Student: The target is an HTH arsR-type domain-containing protein from Actinomycetes: MDMGDTRSTLHGMRALAHPLRMRILSLVTDRAMSAAEVARELGDSQPNISYHLRKLADAGLVEIVEEVPIRGGIAKRYRHIPPAVAAPREPGDSDQLLAEALAAGLGVRTARRKQGTSAETVTDAELWVDPQVWQDMVAHARELSLRLRDAAQPPMTPGTVRVSTTISMFEMDRC

The starting design is a 65-residue minibinder: MTDEEVLKELKEIHEIFQKNKPQSLEEARKRNTPESKRLVQFYLETRLFMEFLIDYFEQKIKQRQ

This is the structural model for those sequences.
Amino acid sequence: MDMGDTRSTLHGMRALAHPLRMRILSLVTDRAMSAAEVARELGDSQPNISYHLRKLADAGLVEIVEEVPIRGGIAKRYRHIPPAVAAPREPGDSDQLLAEALAAGLGVRTARRKQGTSAETVTDAELWVDPQVWQDMVAHARELSLRLRDAAQPPMTPGTVRVSTTISMFEMDRC
Amino acid sequence: MTDEEVLKELKEIHEIFQKNKPQSLEEARKRNTPESKRLVQFYLETRLFMEFLIDYFEQKIKQRQ
Repeated sequence: MDMGDTRSTLHGMRALAHPLRMRILSLVTDRAMSAAEVARELGDSQPNISYHLRKLADAGLVEIVEEVPIRGGIAKRYRHIPPAVAAPREPGDSDQLLAEALAAGLGVRTARRKQGTSAETVTDAELWVDPQVWQDMVAHARELSLRLRDAAQPPMTPGTVRVSTTISMFEMDRC
Repeated sequence: MTDEEVLKELKEIHEIFQKNKPQSLEEARKRNTPESKRLVQFYLETRLFMEFLIDYFEQKIKQRQ
């Protein structure tokens, strides 16, 4: 992991680690809003909302998408712009470090694979599929991950089994 | 930043995520628009990536000892 990439990642993560900022993001996801509009919706002061919008903008999580004339000036309207990736990257090296880390974790956990169980699956495929089929499959994998995490119980809970799951699904360059 | 400093910061951020159960995220999930789905997805991917990085740095530090 590139240390510069790590700092940018931590900055974005910390920007999300604030309940009010998450409420603001949720409101400005479906439509653009000004600080005044958000403040009214949340019952908060406009200066406080403006401060948090600036923090979100600094982290690349919102941007000004229109400016609207009002009495006394211009109202900036913000909207959440989800990053295409979790963090800014140097070309090539963030992907390679992620792949290496996933492989290392899988290797360690595979050494602890329980023998003789029937509730396992392995897939390893390079495929050509319609984009809509692909989007649907990625959505299903994300839902699977959420359901499994929500069902997780504390380690060593009686009646549970210890499982390992690694899912990495991505579109490849055509050539 | 050292690996230990990164791990410490990741754990601090992760604790805030765990402590703050974002009901706004659950509301976004229920709205089920393309944009609200992307917000939910982004939050989940960020949390998963954070947990992955915590494991990664813990192993890296341990192997150095």

Where do they meet?

Tutor: The binder's first helix lies along target L10, M13, R14 and A17. Its second covers target L16, L25 and P83, reaching A101 and L146. The turn between them faces target S26 and D30. All structures and binding effects here are computed, and only experiments could confirm them.

Student: What happens with L39F+F49K?

Tutor: This variant is predicted to bind worse than the start, which remains the running best. Binder F39 keeps target L25, S26 and T29 but loses H80, while K49 keeps target M13 and loses T9. A charge replacing an aromatic ring beside methionine may be costly, though neither mutation is tested alone.

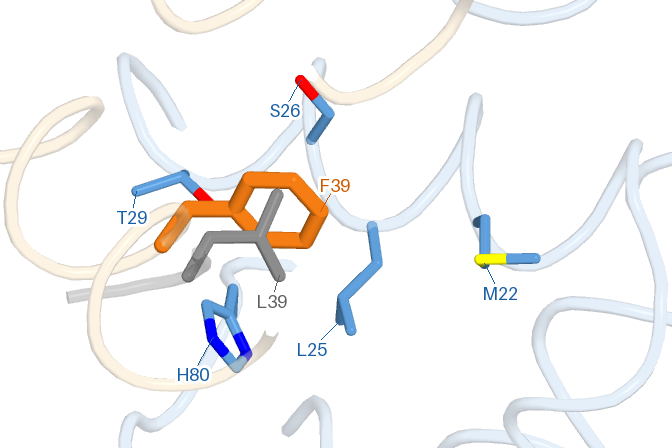
L39F near target L25, S26, T29 and H80, with the old side chain gray, the new one orange and target residues blue. Throughout, dashed lines are the polar contacts of just the one model drawn; the description keeps to bonds found in a majority of the models.

Student: And N20H+S36N+R38K+Y56Q?

Tutor: Predicted binding is worse. Binder H20 still meets target P19, and N36 gains a hydrogen bond to target S26. However, K38 lets go of target P82, and Q56 only grazes target A101, where the tyrosine rested. Those lost contacts may outweigh the new bond.

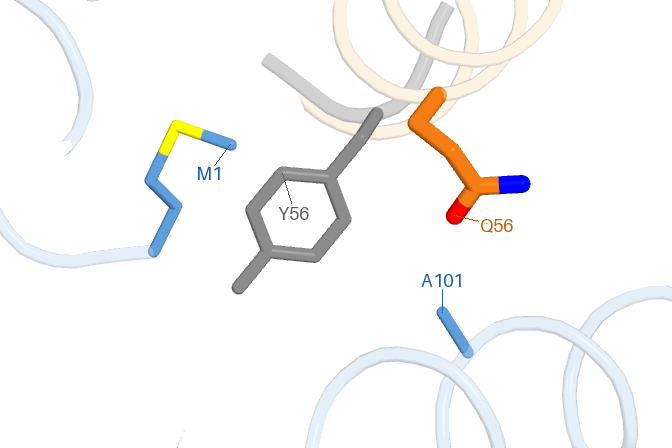
Y56Q with target M1 and A101.

Student: What about R31N+E35R+Q41H+Y56M?

Tutor: It is predicted to bind much worse, and it has no reliable placement on the target, so the new contacts are unknown. Binder R31 had hydrogen bonds to target S26 and a salt bridge to D30, which the shorter, neutral asparagine is unlikely to reproduce. E35R also puts a positive charge where glutamate paired with target R79. Either could contribute.

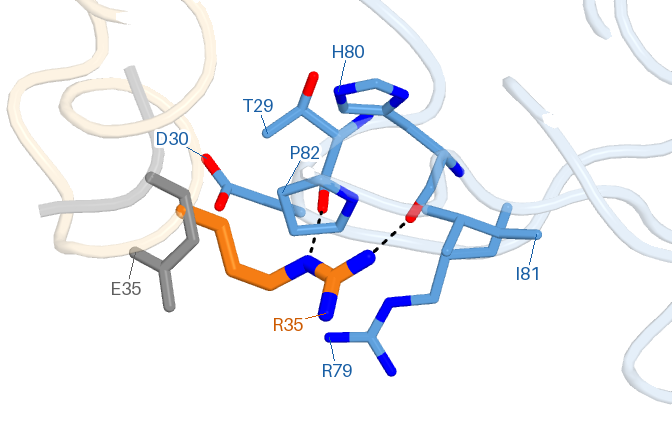
E35R with target T29, D30 and R79.

Student: How does S24G+Q41V+F42Y+T46Q fare?

Tutor: It is predicted to bind about as well as the running best, which stays. Binder Y42 keeps the phenylalanine's contacts with target L16, L61 and P83, and V41 adds target L146. Meanwhile G24 loses target R23 and Q46 loses target M13, so gains and losses may cancel.

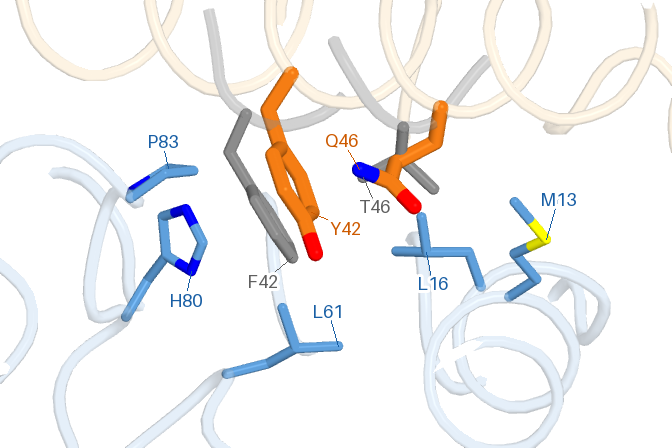
F42Y and T46Q with target M13, L16, L61 and P83.

Student: What of I16E+L39F+Y43I?

Tutor: This one is predicted to bind better and becomes the running best. Binder E16 still touches target A17, and F39 lies against target L25, S26 and T29. I43 meets target L16, where the tyrosine met M22. Binder F17 and N20 now reach that methionine, and N20 hydrogen-bonds to target A17's backbone. The smaller residue at 43 may let the first helix settle in, but the credit belongs to the set.

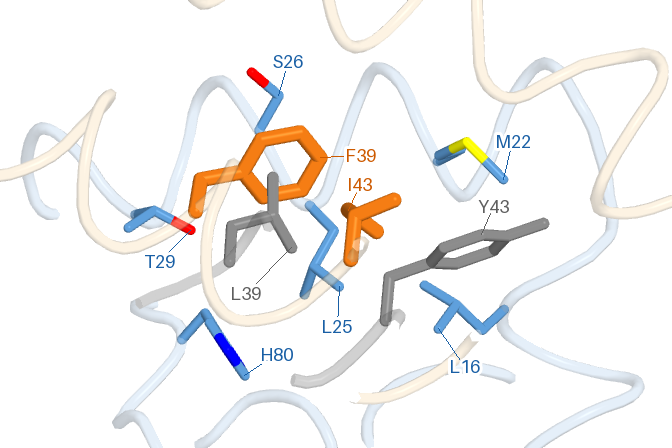
L39F and Y43I with target L16, M22, L25, S26 and T29.

Student: From there, F39L+I43L+L44H+F57Y?

Tutor: The prediction is for worse binding. Binder L39 and L43 keep the same target neighbours, H44 retains target L146 but loses R142, and Y57 gains a hydrogen bond to target T6. Elsewhere, binder S36 loses its backbone bond to target D30. These modest shifts reveal no clear cause.

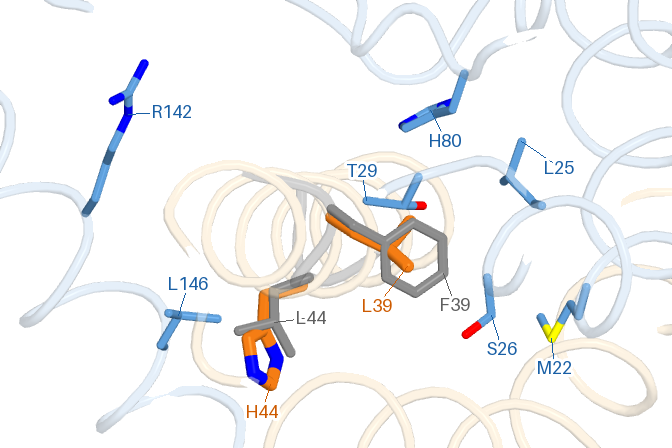
F39L and L44H with target L25, S26, T29, R142 and L146.

Student: What does E35Q+Q59E do?

Tutor: It is predicted to bind better, and both mutations join the running best. Binder Q35 touches target T29 and D30 just as the glutamate did, and position 59 has no lasting contact before or after. Removing a negative charge beside target D30 plausibly eases repulsion, though the contacts alone don't explain the gain.

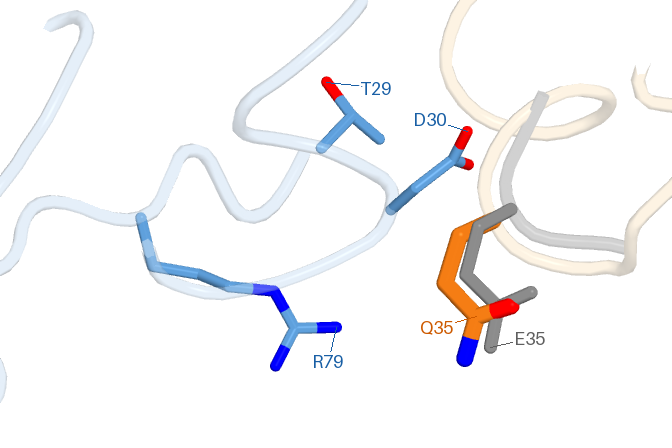
E35Q with target T29, D30 and R79.

Student: And E16D+K21F+F42L?

Tutor: Much worse binding is predicted. Binder F42 was nestled among target L16, L61, H80, P82 and P83, whereas L42 meets only M22. The shorter D16 loses target A17, and binder N20 loses its hydrogen bond there. F21 gains target A17, P19 and M22, apparently without compensating. I suspect the pocket around binder position 42 needs a broad ring.

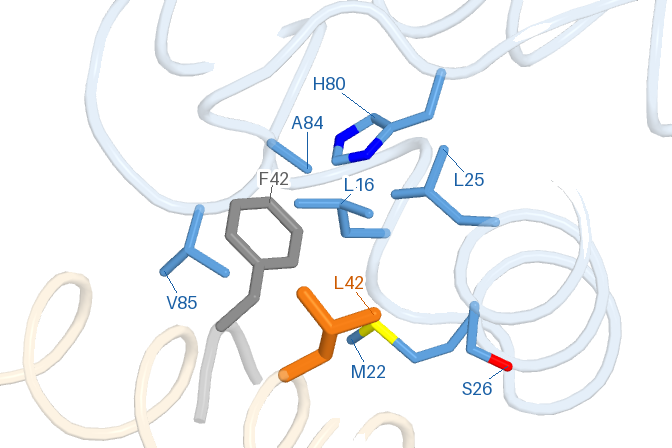
F42L with target L16, M22, L25 and H80.

Student: What about F42Y+L48G?

Tutor: The pair is predicted to bind worse. Binder Y42 keeps target L16, H80 and P83, giving up L61 and P82 while gaining A86. G48 loses the leucine's contacts with target S145 and L146. Glycine also tends to destabilize helices, and Y42 appeared earlier in a neutral variant, so L48G is the likelier cost.

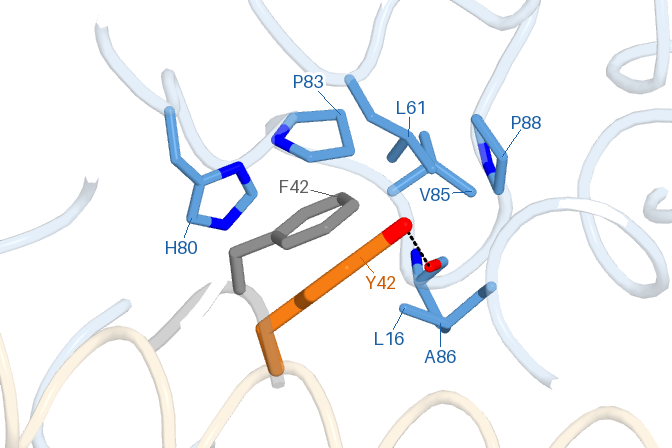
F42Y with target L16, L61, H80, P83 and A86.

Student: And K21M+F42Y+L48G+F52T?

Tutor: This variant is predicted to bind better, and all four mutations enter the running best. Binder M21 rests against target M22, which the lysine only brushed. T52 meets target A101 in place of the phenylalanine's L98 and L102. Y42 now keeps target P82, while G48 still contributes little contact. The previous variant also had F42Y+L48G, so the difference comes from K21M, F52T or both. Methionine offers an uncharged, greasy partner for target M22, and the smaller threonine may let the helix sit more comfortably.

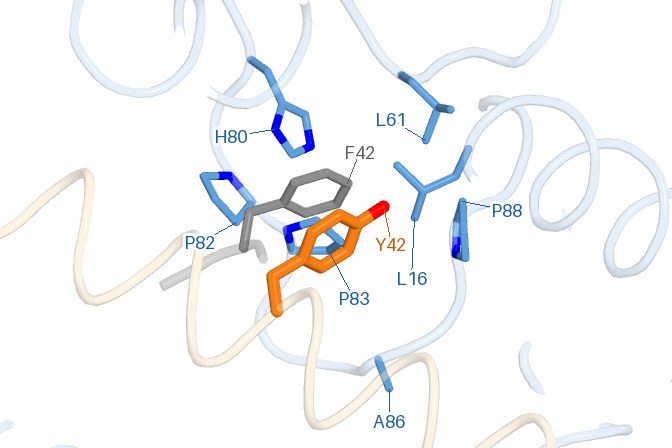
F42Y with target L16, H80, P82 and P83.

Student: How about Q23W+R31S+T33K?

Tutor: It is predicted to bind worse. Binder S31 hydrogen-bonds to target D30 but loses the arginine's salt bridge and its bonds to target S26. K33 loses the threonine's hydrogen bond to D30. Although W23 spreads from target R23 onto L27 and L42, that extra surface seems not to make up for the weakened polar network.

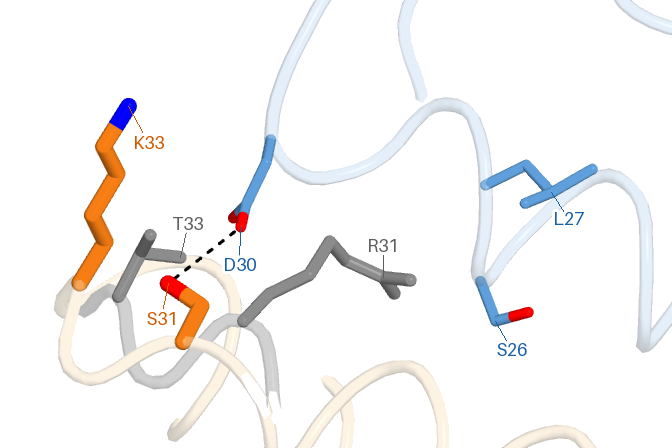
R31S and T33K with target S26, L27 and D30.

Student: What happens with S36G+Q41I?

Tutor: Predicted binding is essentially unchanged, so neither mutation is kept. Binder G36 loses the backbone hydrogen bond to target D30. I41 still touches target R142, but loses the bond to its backbone and the contact with L146. Binder E45 gains a salt bridge to R142, which may offset those losses.

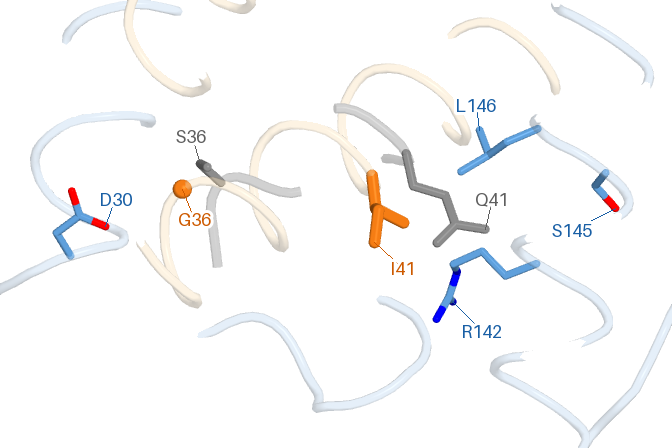
Q41I and S36G with target D30, R142 and L146.

Student: And D3E+F17I+N20F?

Tutor: This is predicted to bind about the same, and the running best stands. Binder position 3 stays off the target. I17 keeps target L16 and A17 but loses M22. F20 gives up the hydrogen bond to target A17 and covers A17, H18, P19 and M22, so one ring may be standing in for another.

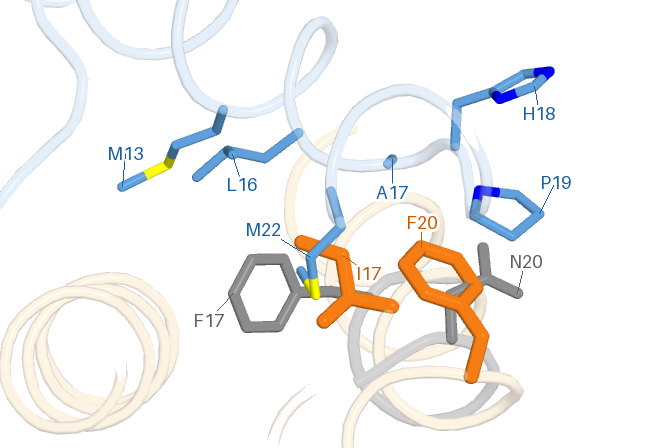
N20F and F17I with target L16, A17, H18, P19 and M22.

Student: What of I13R+E27G+E45Y+F49K?

Tutor: That variant is predicted to bind much worse. Binder R13 loses target L10 and M13 and brings its charge beside target R14. G27 loses a salt bridge to target R23, and Y45 loses one to R149, touching L98 instead. K49 hydrogen-bonds to target S94 but loses T9 and A87. As before with F49K, a charge near target M13 looks unfavorable, though the broken salt bridges could matter as much.

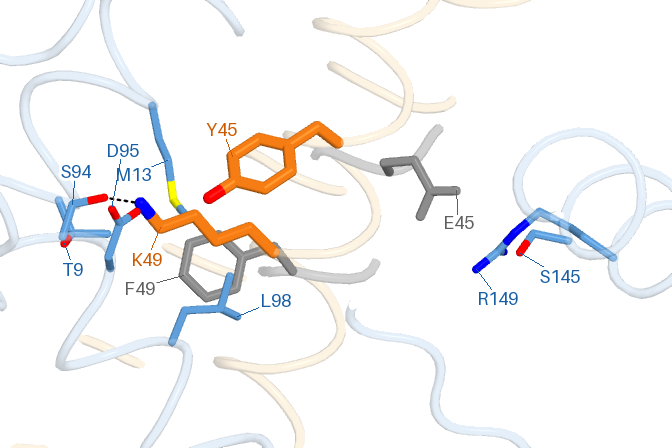
F49K and E45Y with target T9, M13, S94, L98 and R149.

Student: How does K30A+L44K fare?

Tutor: No real change in binding is predicted, and the running best stays. Binder position 30 is off the interface either way. Where L44 only skimmed the target, K44 lies against target L146 and forms a salt bridge with D150. But binder M21 and I43 lose target M22, perhaps cancelling the gain.

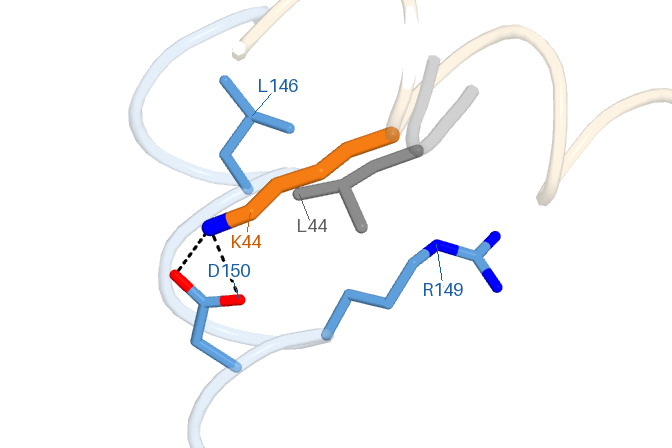
L44K with target L146, R149 and D150.

Student: And L10I+N20R+F39L+L44V?

Tutor: Here the prediction is much worse binding. Binder I10 still meets target L10, and V44 touches target L146. R20 keeps target P19 but loses the hydrogen bond to A17's backbone. L39 retains only target L25, losing S26 and T29. Both variants carrying F39L do worse, which suggests the ring covers this patch better, although other mutations accompany it each time.

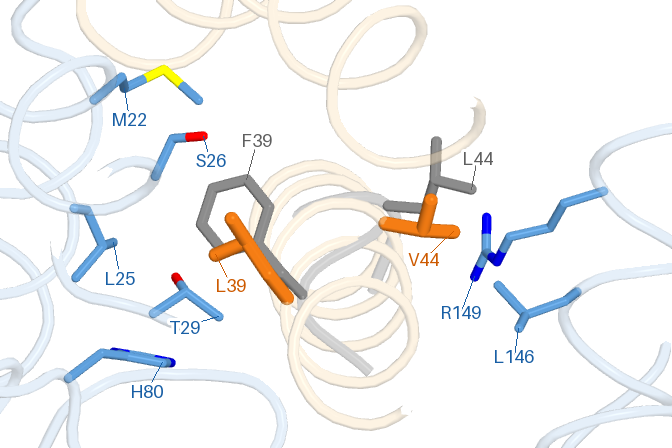
F39L and L44V with target L25, S26, T29 and L146.

Student: What about D3N+R31L+Q35F+T46I?

Tutor: It is predicted to bind much worse. Binder L31 loses the arginine's whole network with target S26 and D30. I46 keeps target L16 and A86 but loses P88 and, lacking a hydroxyl, the hydrogen bond to A86's backbone. F35 still touches target T29, and N3 stays clear of the target. Every variant replacing R31 does worse, so its long, charged side chain probably matters.

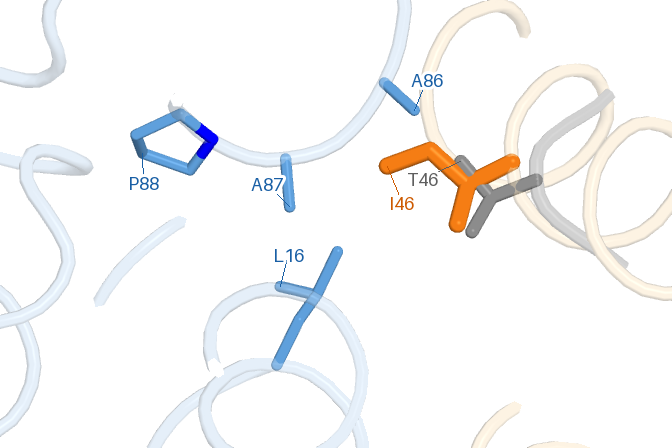
T46I with target L16, A86, A87 and P88.

Student: Which design is best overall?

Tutor: The one carrying I16E+K21M+E35Q+L39F+F42Y+Y43I+L48G+F52T+Q59E. It is predicted to bind much better than the start, and its modelled interface is confident.

Its sequence is: MTDEEVLKELKEIHEEFQKNMPQSLEEARKRNTPQSKRFVQYILETRGFMETLIDYFEEKIKQRQ

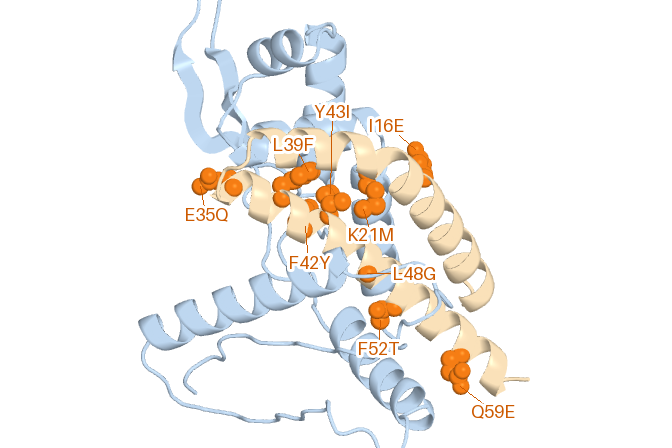
The final complex, with the target pale blue, the binder pale orange and side chains that differ from the start as orange spheres.

Student: So what does this target want from a binder?

Tutor: The predictions favor a hydrophobic centre with polar anchors around it, though these lessons come from combined mutations. In the centre, they favor binder I13 and F49 against target M13, phenylalanine at 39 over target L25, S26 and T29, and phenylalanine or tyrosine at 42 between target L16 and P83. Binder I43 and M21 suit the greasy surface of target L16 and M22, and the smaller T52 fits beside target A101.

Around that centre, they favor binder R31 reaching target S26 and D30, with neutral glutamine nearby at 35. The best design also keeps salt bridges from binder E27 to target R23 and from binder E45 to target R149, and a hydrogen bond from binder T46 to target A86. Binder positions 36, 41 and 44 appear more tolerant.

The predictions argue against positive charges at binder 13 and 49, leucine in place of the rings at 39 and 42, and giving up the arginine at 31.